The target was an HTH cro/C1-type domain-containing protein from Oceanospirillaceae.

Target sequence: MQSDNPENACPWNDFESNSQQLDPLVESAIEVRKTLQLTQVKFSRRLGISVRTLRDWEQGRRHPCGAARTLLRCIAKHPDLIS

Starting nanobody, numbered sequentially along the chain: QVQLQESGGGLVQAGGSLRLSCKASGIIVSAYLMTWYRQAPGKERELVALITPKGGTFTVDSVKGRFTISRDNVQNTVYLEMNNLKPEDTAVYYCNAYNLNTAADYWGQGTQVTVSS

Predicted structure:
Amino acid sequence: MQSDNPENACPWNDFESNSQQLDPLVESAIEVRKTLQLTQVKFSRRLGISVRTLRDWEQGRRHPCGAARTLLRCIAKHPDLIS
Amino acid sequence: QVQLQESGGGLVQAGGSLRLSCKASGIIVSAYLMTWYRQAPGKERELVALITPKGGTFTVDSVKGRFTISRDNVQNTVYLEMNNLKPEDTAVYYCNAYNLNTAADYWGQGTQVTVSS
């Protein structure tokens, strides 16, 4: 259980994660995926995540935390990281 | 039990080189997003470099051309090669392993790098 590391605390509470507030990093990742013309399956494989995780992020059911946020910031600036 | 063991830090003169190692046990490094961060006294922890499960690498602009991240899957170890070190590189360097699917998040204890003029 990893609830006690404050530097990696997720800024979104899963209980308060609703469809009206999509994480801006996830919105940026969706834009990269669509610009590259990749399906969720292909994009998730290139990231090294399951397609379920990507779908949960894109639908707002989960949000990226910890180093996942760092990775998404890098991809927004350097899409070639996942090509 | 998961353990990340950093080594290779120390005291070095400006212009010198160091190679940091992060040896992992209890996980396979190629299944994780592996990241080096650093934290200088009185400053926030900042990204230095990362390597993705697929092997893509990124380094921040302030160390681009001087620092290189790499991974050895046989030794289950991630490296940070640091060349042309400057006093502003003085910090505690931390290895992080993050599972992008499960959100499992592991940190090493840190290794001190001190660059003197």

All structures and binding outcomes here were computed predictions, and none was measured.

The first candidate changed F to V at position 58 in CDR2 and D to I at position 105 in CDR3, and its predicted binding was much weaker. F58 had rested against the target's C74, H78 and L81, while D105 only grazed target Q2 and N8. No reliable complex emerged. Losing the large ring was the likelier cause, but the two mutations were not separated.

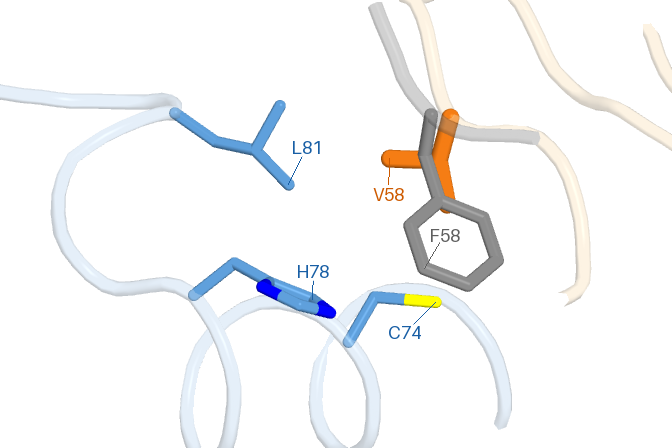
F to V at position 58 beside target C74, H78 and L81, with the old side chain gray, the new one orange and the target's residues blue. Dashes in these pictures mark polar contacts in a single prediction; a bond that most other predictions lack is treated as absent in the text.

Changing F to Y at position 58 alone also gave much weaker predicted binding, with no dependable pose. Tyrosine keeps the ring and adds only a hydroxyl, so the patch formed by target C74, H78 and L81 may have had neither room nor a partner for a polar tip.

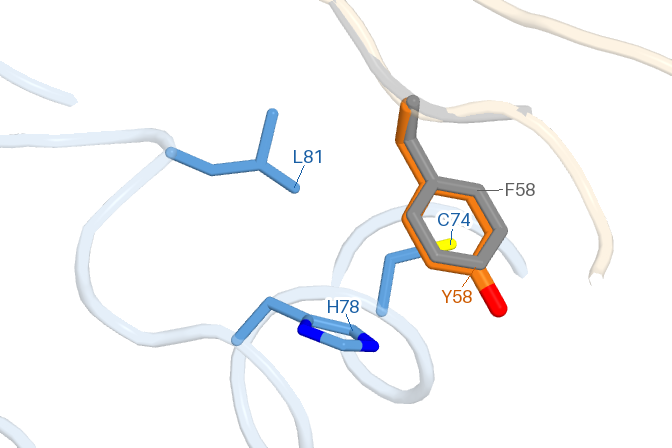
F to Y at position 58, laid onto the earlier design's pose, with target C74, H78 and L81.

With G to M at position 56 in CDR2 and N to S at position 101 in CDR3, the nanobody was predicted to bind more weakly. M56 reached the target's L47, where glycine had only brushed target L81. However, N101 had packed against target I49 and hydrogen-bonded to S50, T53 and, through its own backbone, R62. The shorter serine kept just a faint touch on R62, a loss that probably outweighed any gain from methionine.

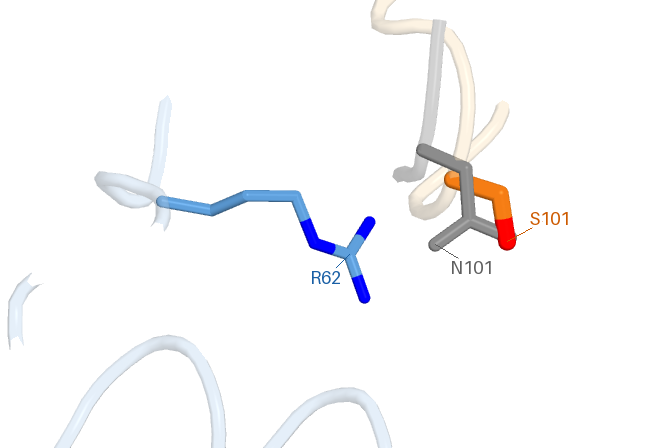
N to S at position 101 near target R62, with the old binder laid onto the new pose.

The next candidate paired L to F at position 100 with N to D at position 101, and predicted binding fell sharply. L100 had sat among the target's nonpolar I49, A68 and L71, beside the hydrogen bonds of N101. The pair could not be placed convincingly on the target. A rigid ring might have crowded the leucine's site, though this candidate alone could not assign the blame.

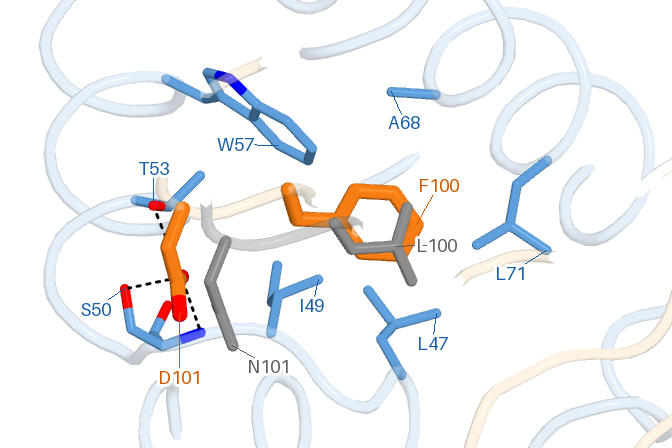
L to F at position 100 and N to D at position 101, with target residues including I49, S50, T53, A68 and L71.

Predicted binding became stronger with G to A at position 56 and A to E at position 103 in CDR3. The new methyl of A56 packed against target L81. A103 had made no lasting contact, whereas E103 formed a salt bridge with target R62, and the binder's framework Y37 gained a hydrogen bond to target N8. Either mutation could have helped, and both were carried into the new parent sequence.

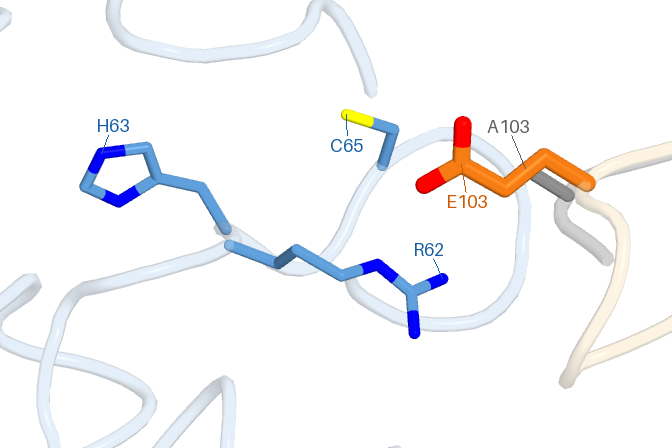
A to E at position 103, with target R62, H63 and C65.

Mutating Y to S at position 98 in CDR3 made predicted binding much weaker. The tyrosine had lain along target C65, G66, A67 and A68 and hydrogen-bonded to the C65 backbone, but serine hardly reached A67. The binder also lost the contact of L100 with target L71 and the E103 salt bridge. This suggested that the ring, lying flat over small residues, helped seat the whole loop.

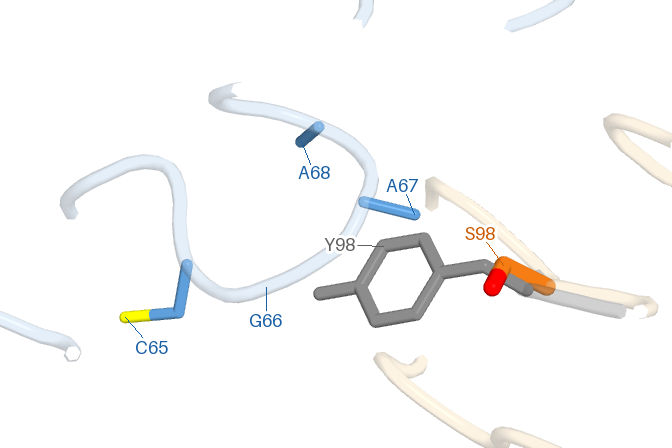
Y to S at position 98, with target C65, G66, A67 and A68.

A candidate with T to S at position 57 in CDR2 was predicted to bind more tightly and became the parent sequence. Both residues only skimmed target L81, so the contacts did not explain the gain.

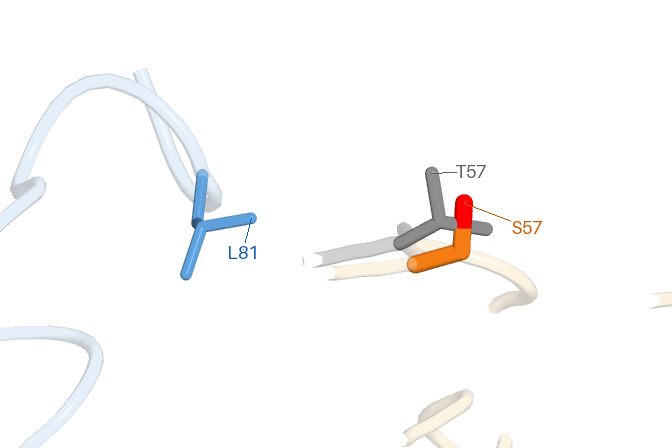
T to S at position 57, with target L81.

Y to H at position 98 together with N to H at position 101 left predicted binding far weaker, and no trustworthy pose was found. Histidine is shorter than tyrosine and bulkier than asparagine. It may therefore have missed the target's C65 backbone from one position and fitted poorly against S50 and T53 from the other.

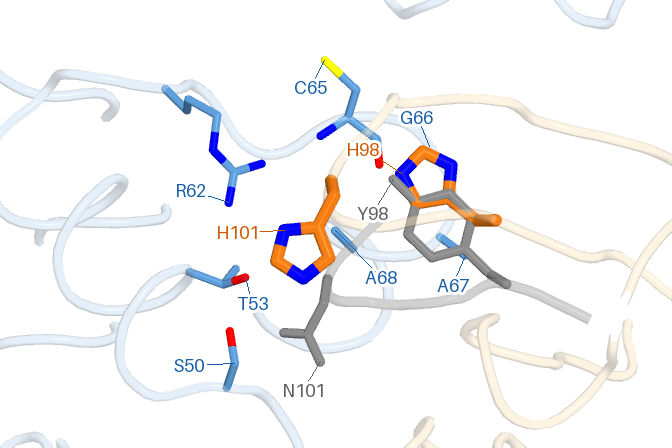
Y to H at position 98 and N to H at position 101, with target S50, T53, R62 and C65 to A68.

The combination of L to Q at position 33 in CDR1 and S to D at position 57 was predicted to bind much more weakly. L33 had packed against A67 and L71 on a target helix, while S57 was peripheral. The complex was too uncertain to interpret. A polar amide on that greasy surface was a plausible cause, although the added charge could also have contributed.

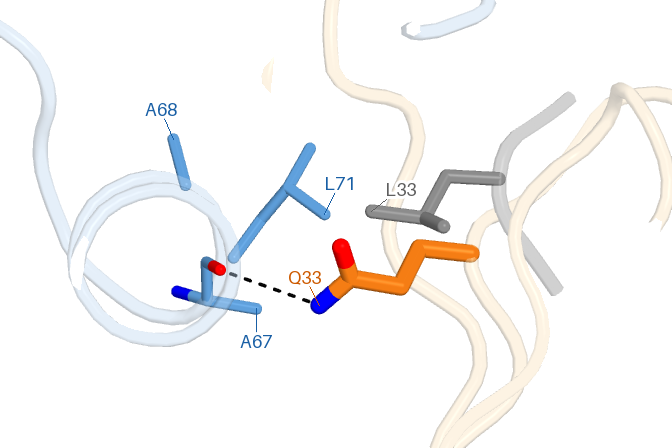
L to Q at position 33, with target A67, A68 and L71.

On its own, L to Y at position 33 also weakened predicted binding greatly and gave no credible pose. Tyrosine offers plenty of nonpolar surface, but it was probably too large for the space leucine had filled against target A67 and L71.

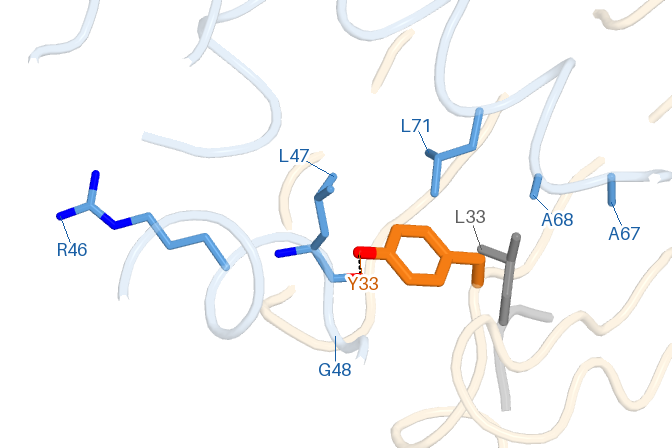
L to Y at position 33, with target R46, L47, G48, A67, A68 and L71.

When the mutation was Y to K at position 98, predicted binding was far weaker, again without a settled pose. Lysine is long and can donate hydrogen bonds, but it lacks the flat face that had covered target C65 to A68. Its charge may also have been unwelcome near target R62.

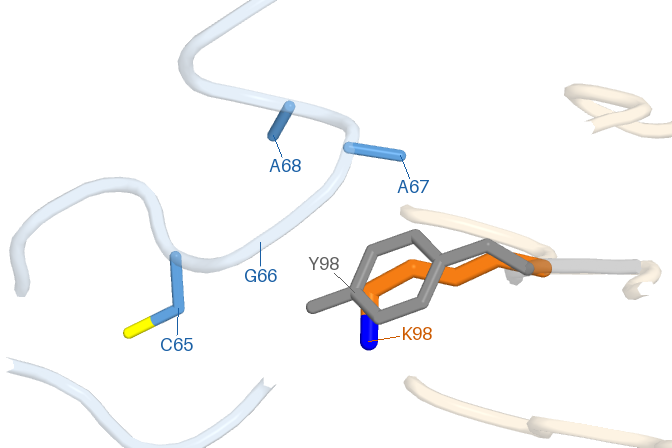
Y to K at position 98, with target C65, G66, A67 and A68.

N to D at position 101, this time alone, gave stronger predicted binding and was kept in the parent sequence. Aspartate, nearly the same shape as asparagine, preserved the packing on target I49 and the hydrogen bonds to S50, T53 and R62. It added packing against S50, and the binder's framework Y94 now met target M1. A carboxylate is a good acceptor for hydroxyls and backbone NH groups, which may explain the gain. The result also pointed to F100 as the problem in the earlier pairing, although the parent sequence had since changed.

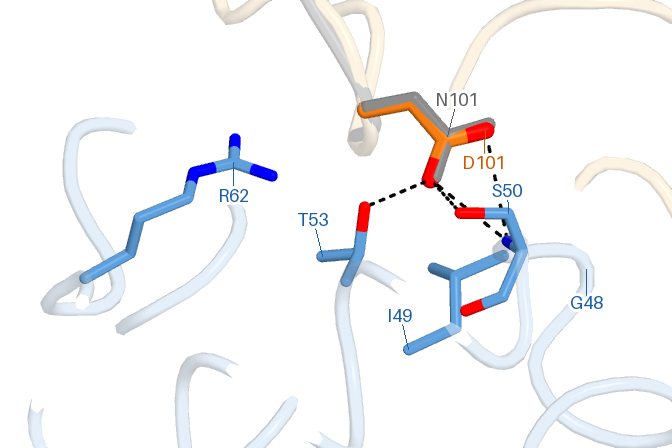
N to D at position 101, with target G48, I49, S50, T53 and R62.

Predicted binding was essentially unchanged by S to M at position 57. Despite its length, methionine made no more than the same glancing contact with target L81, and the parent sequence kept serine.

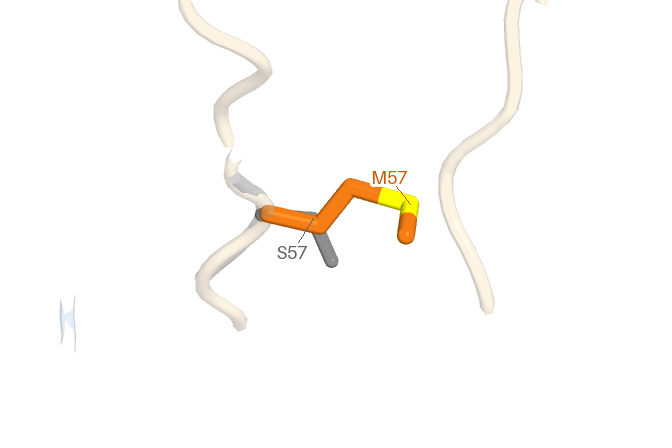
S to M at position 57, with no target residue close enough to be drawn.

The candidate carrying L to G at position 33 was predicted to bind far more weakly. With no side chain left to cover target A67 and L71, no convincing complex formed. Taken with the tyrosine and glutamine candidates, this suggested a need for a medium-sized nonpolar residue.

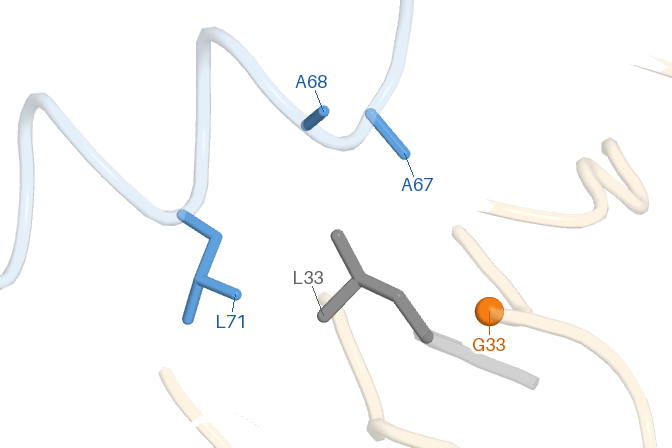
L to G at position 33, with target A67, A68 and L71.

Replacing the side chain with a hydrogen, D to G at position 101, made predicted binding much weaker. The packing and hydrogen bonds of aspartate gave way to marginal contact with target T53 and R62. Farther off, binder P53 left target G48 and binder Y94 left target M1, so the aspartate seemed to steady the interface beyond its own site.

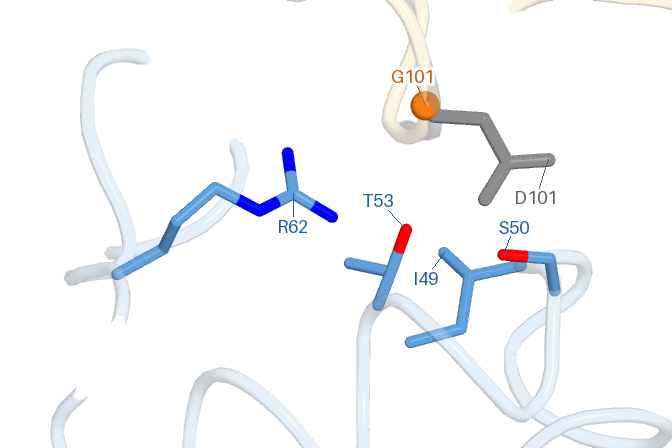
D to G at position 101, with target I49, S50, T53 and R62.

Two CDR2 mutations, K to G at position 54 and S to T at position 57, together gave weaker predicted binding. K54 had packed against target R45, whereas glycine only grazed R45 to G48, and position 57 still just brushed L81. Binder T52 gained contact with target L71, but L33 lost it, Y37 lost its hydrogen bond to target T70, and Y98 stopped packing on C65. Since threonine undid an earlier gain, the lysine's own share was unclear.

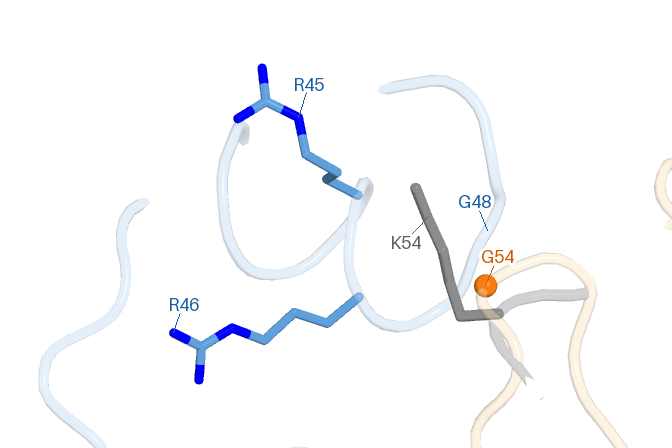
K to G at position 54, with target R45, R46 and G48.

With P to S at position 53 in CDR2, the nanobody was predicted to bind about as tightly as the parent sequence, which was retained. Proline had packed against target G48 and serine scarcely did, so that contact appeared dispensable.

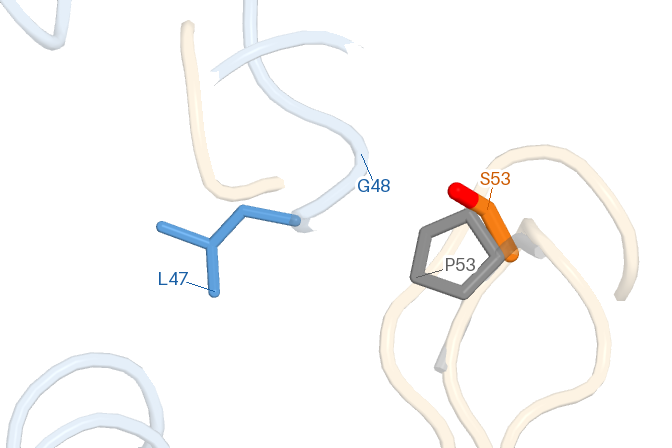
P to S at position 53, with target L47 and G48.

Predicted binding was weaker after L to T at position 100. Threonine still packed on target I49 and made a backbone hydrogen bond to R62, but it no longer reached A68 or L71. Neighboring D101 lost its packing on I49 and its bond to the S50 backbone, and Y94 lost target M1. The smaller, more polar residue probably underfilled this hydrophobic site.

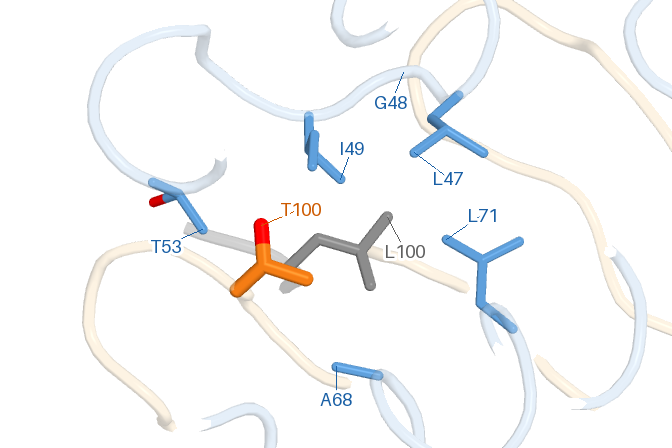
L to T at position 100, with target residues including I49, A68 and L71.

Changing P to D at position 53 resulted in much weaker predicted binding. Like serine, aspartate hardly met target G48, but here binder L33 also lost target L71 and binder K54 lost target R45. Because serine was tolerated, the missing proline was an unlikely explanation. An unpaired carboxylate beside the target's backbone may instead have disturbed the fit.

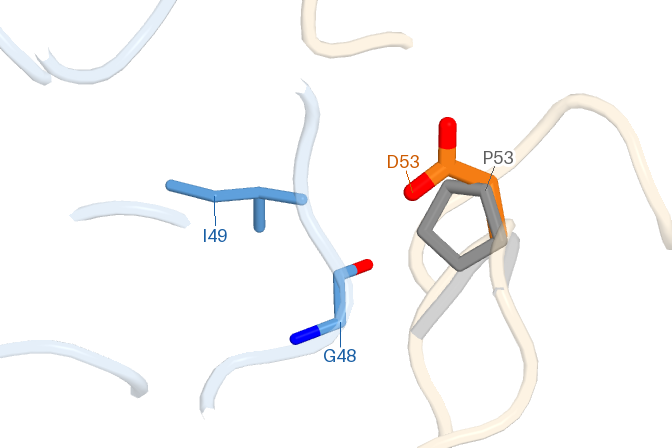
P to D at position 53 near target G48 and I49, with the old binder laid onto the new pose.

The best design overall carried G to A at position 56, T to S at position 57, N to D at position 101 and A to E at position 103. It had a confidently modelled interface and was predicted to bind far more tightly than the starting nanobody.

Final sequence: QVQLQESGGGLVQAGGSLRLSCKASGIIVSAYLMTWYRQAPGKERELVALITPKGASFTVDSVKGRFTISRDNVQNTVYLEMNNLKPEDTAVYYCNAYNLDTEADYWGQGTQVTVSS

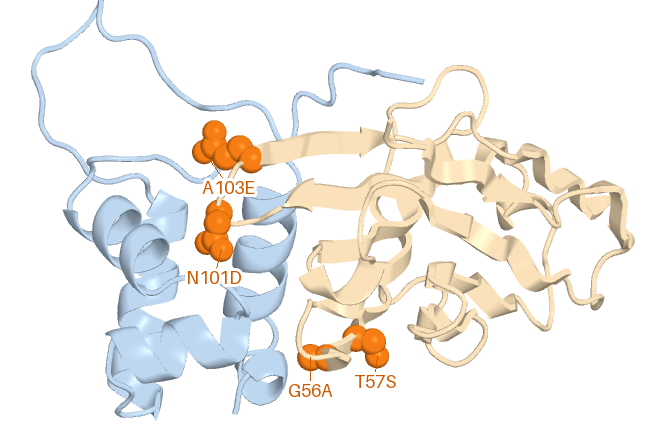
The whole final complex, with the target pale blue, the binder pale orange and the side chains that differ from the start as orange spheres.

For this target, the predictions favored closely fitted nonpolar side chains bordered by acidic ones. The binder's L33 and L100 covered the surface around target I49, A67, A68 and L71, F58 met C74, H78 and L81, and Y98 lay across C65 to A68 with a backbone hydrogen bond from the target. Binder L50, L47 and Y37 also contacted target L71 or T70, though they were never varied. At the polar edge, the predictions favored aspartate at binder position 101 for target S50 and T53. They also favored glutamate at 103 for target R62 and alanine at 56 for L81, a pair tested only together. Position 57 did equally well with serine or methionine, and position 53 with proline or serine.

The predictions argued against much larger, smaller or more polar residues at binder positions 33 and 100, even an added hydroxyl at 58, replacing the tyrosine at 98, shortening the side chain at 101, and aspartate at 53. Negative charge appeared useful where the target offered it a hydrogen-bond donor or an arginine.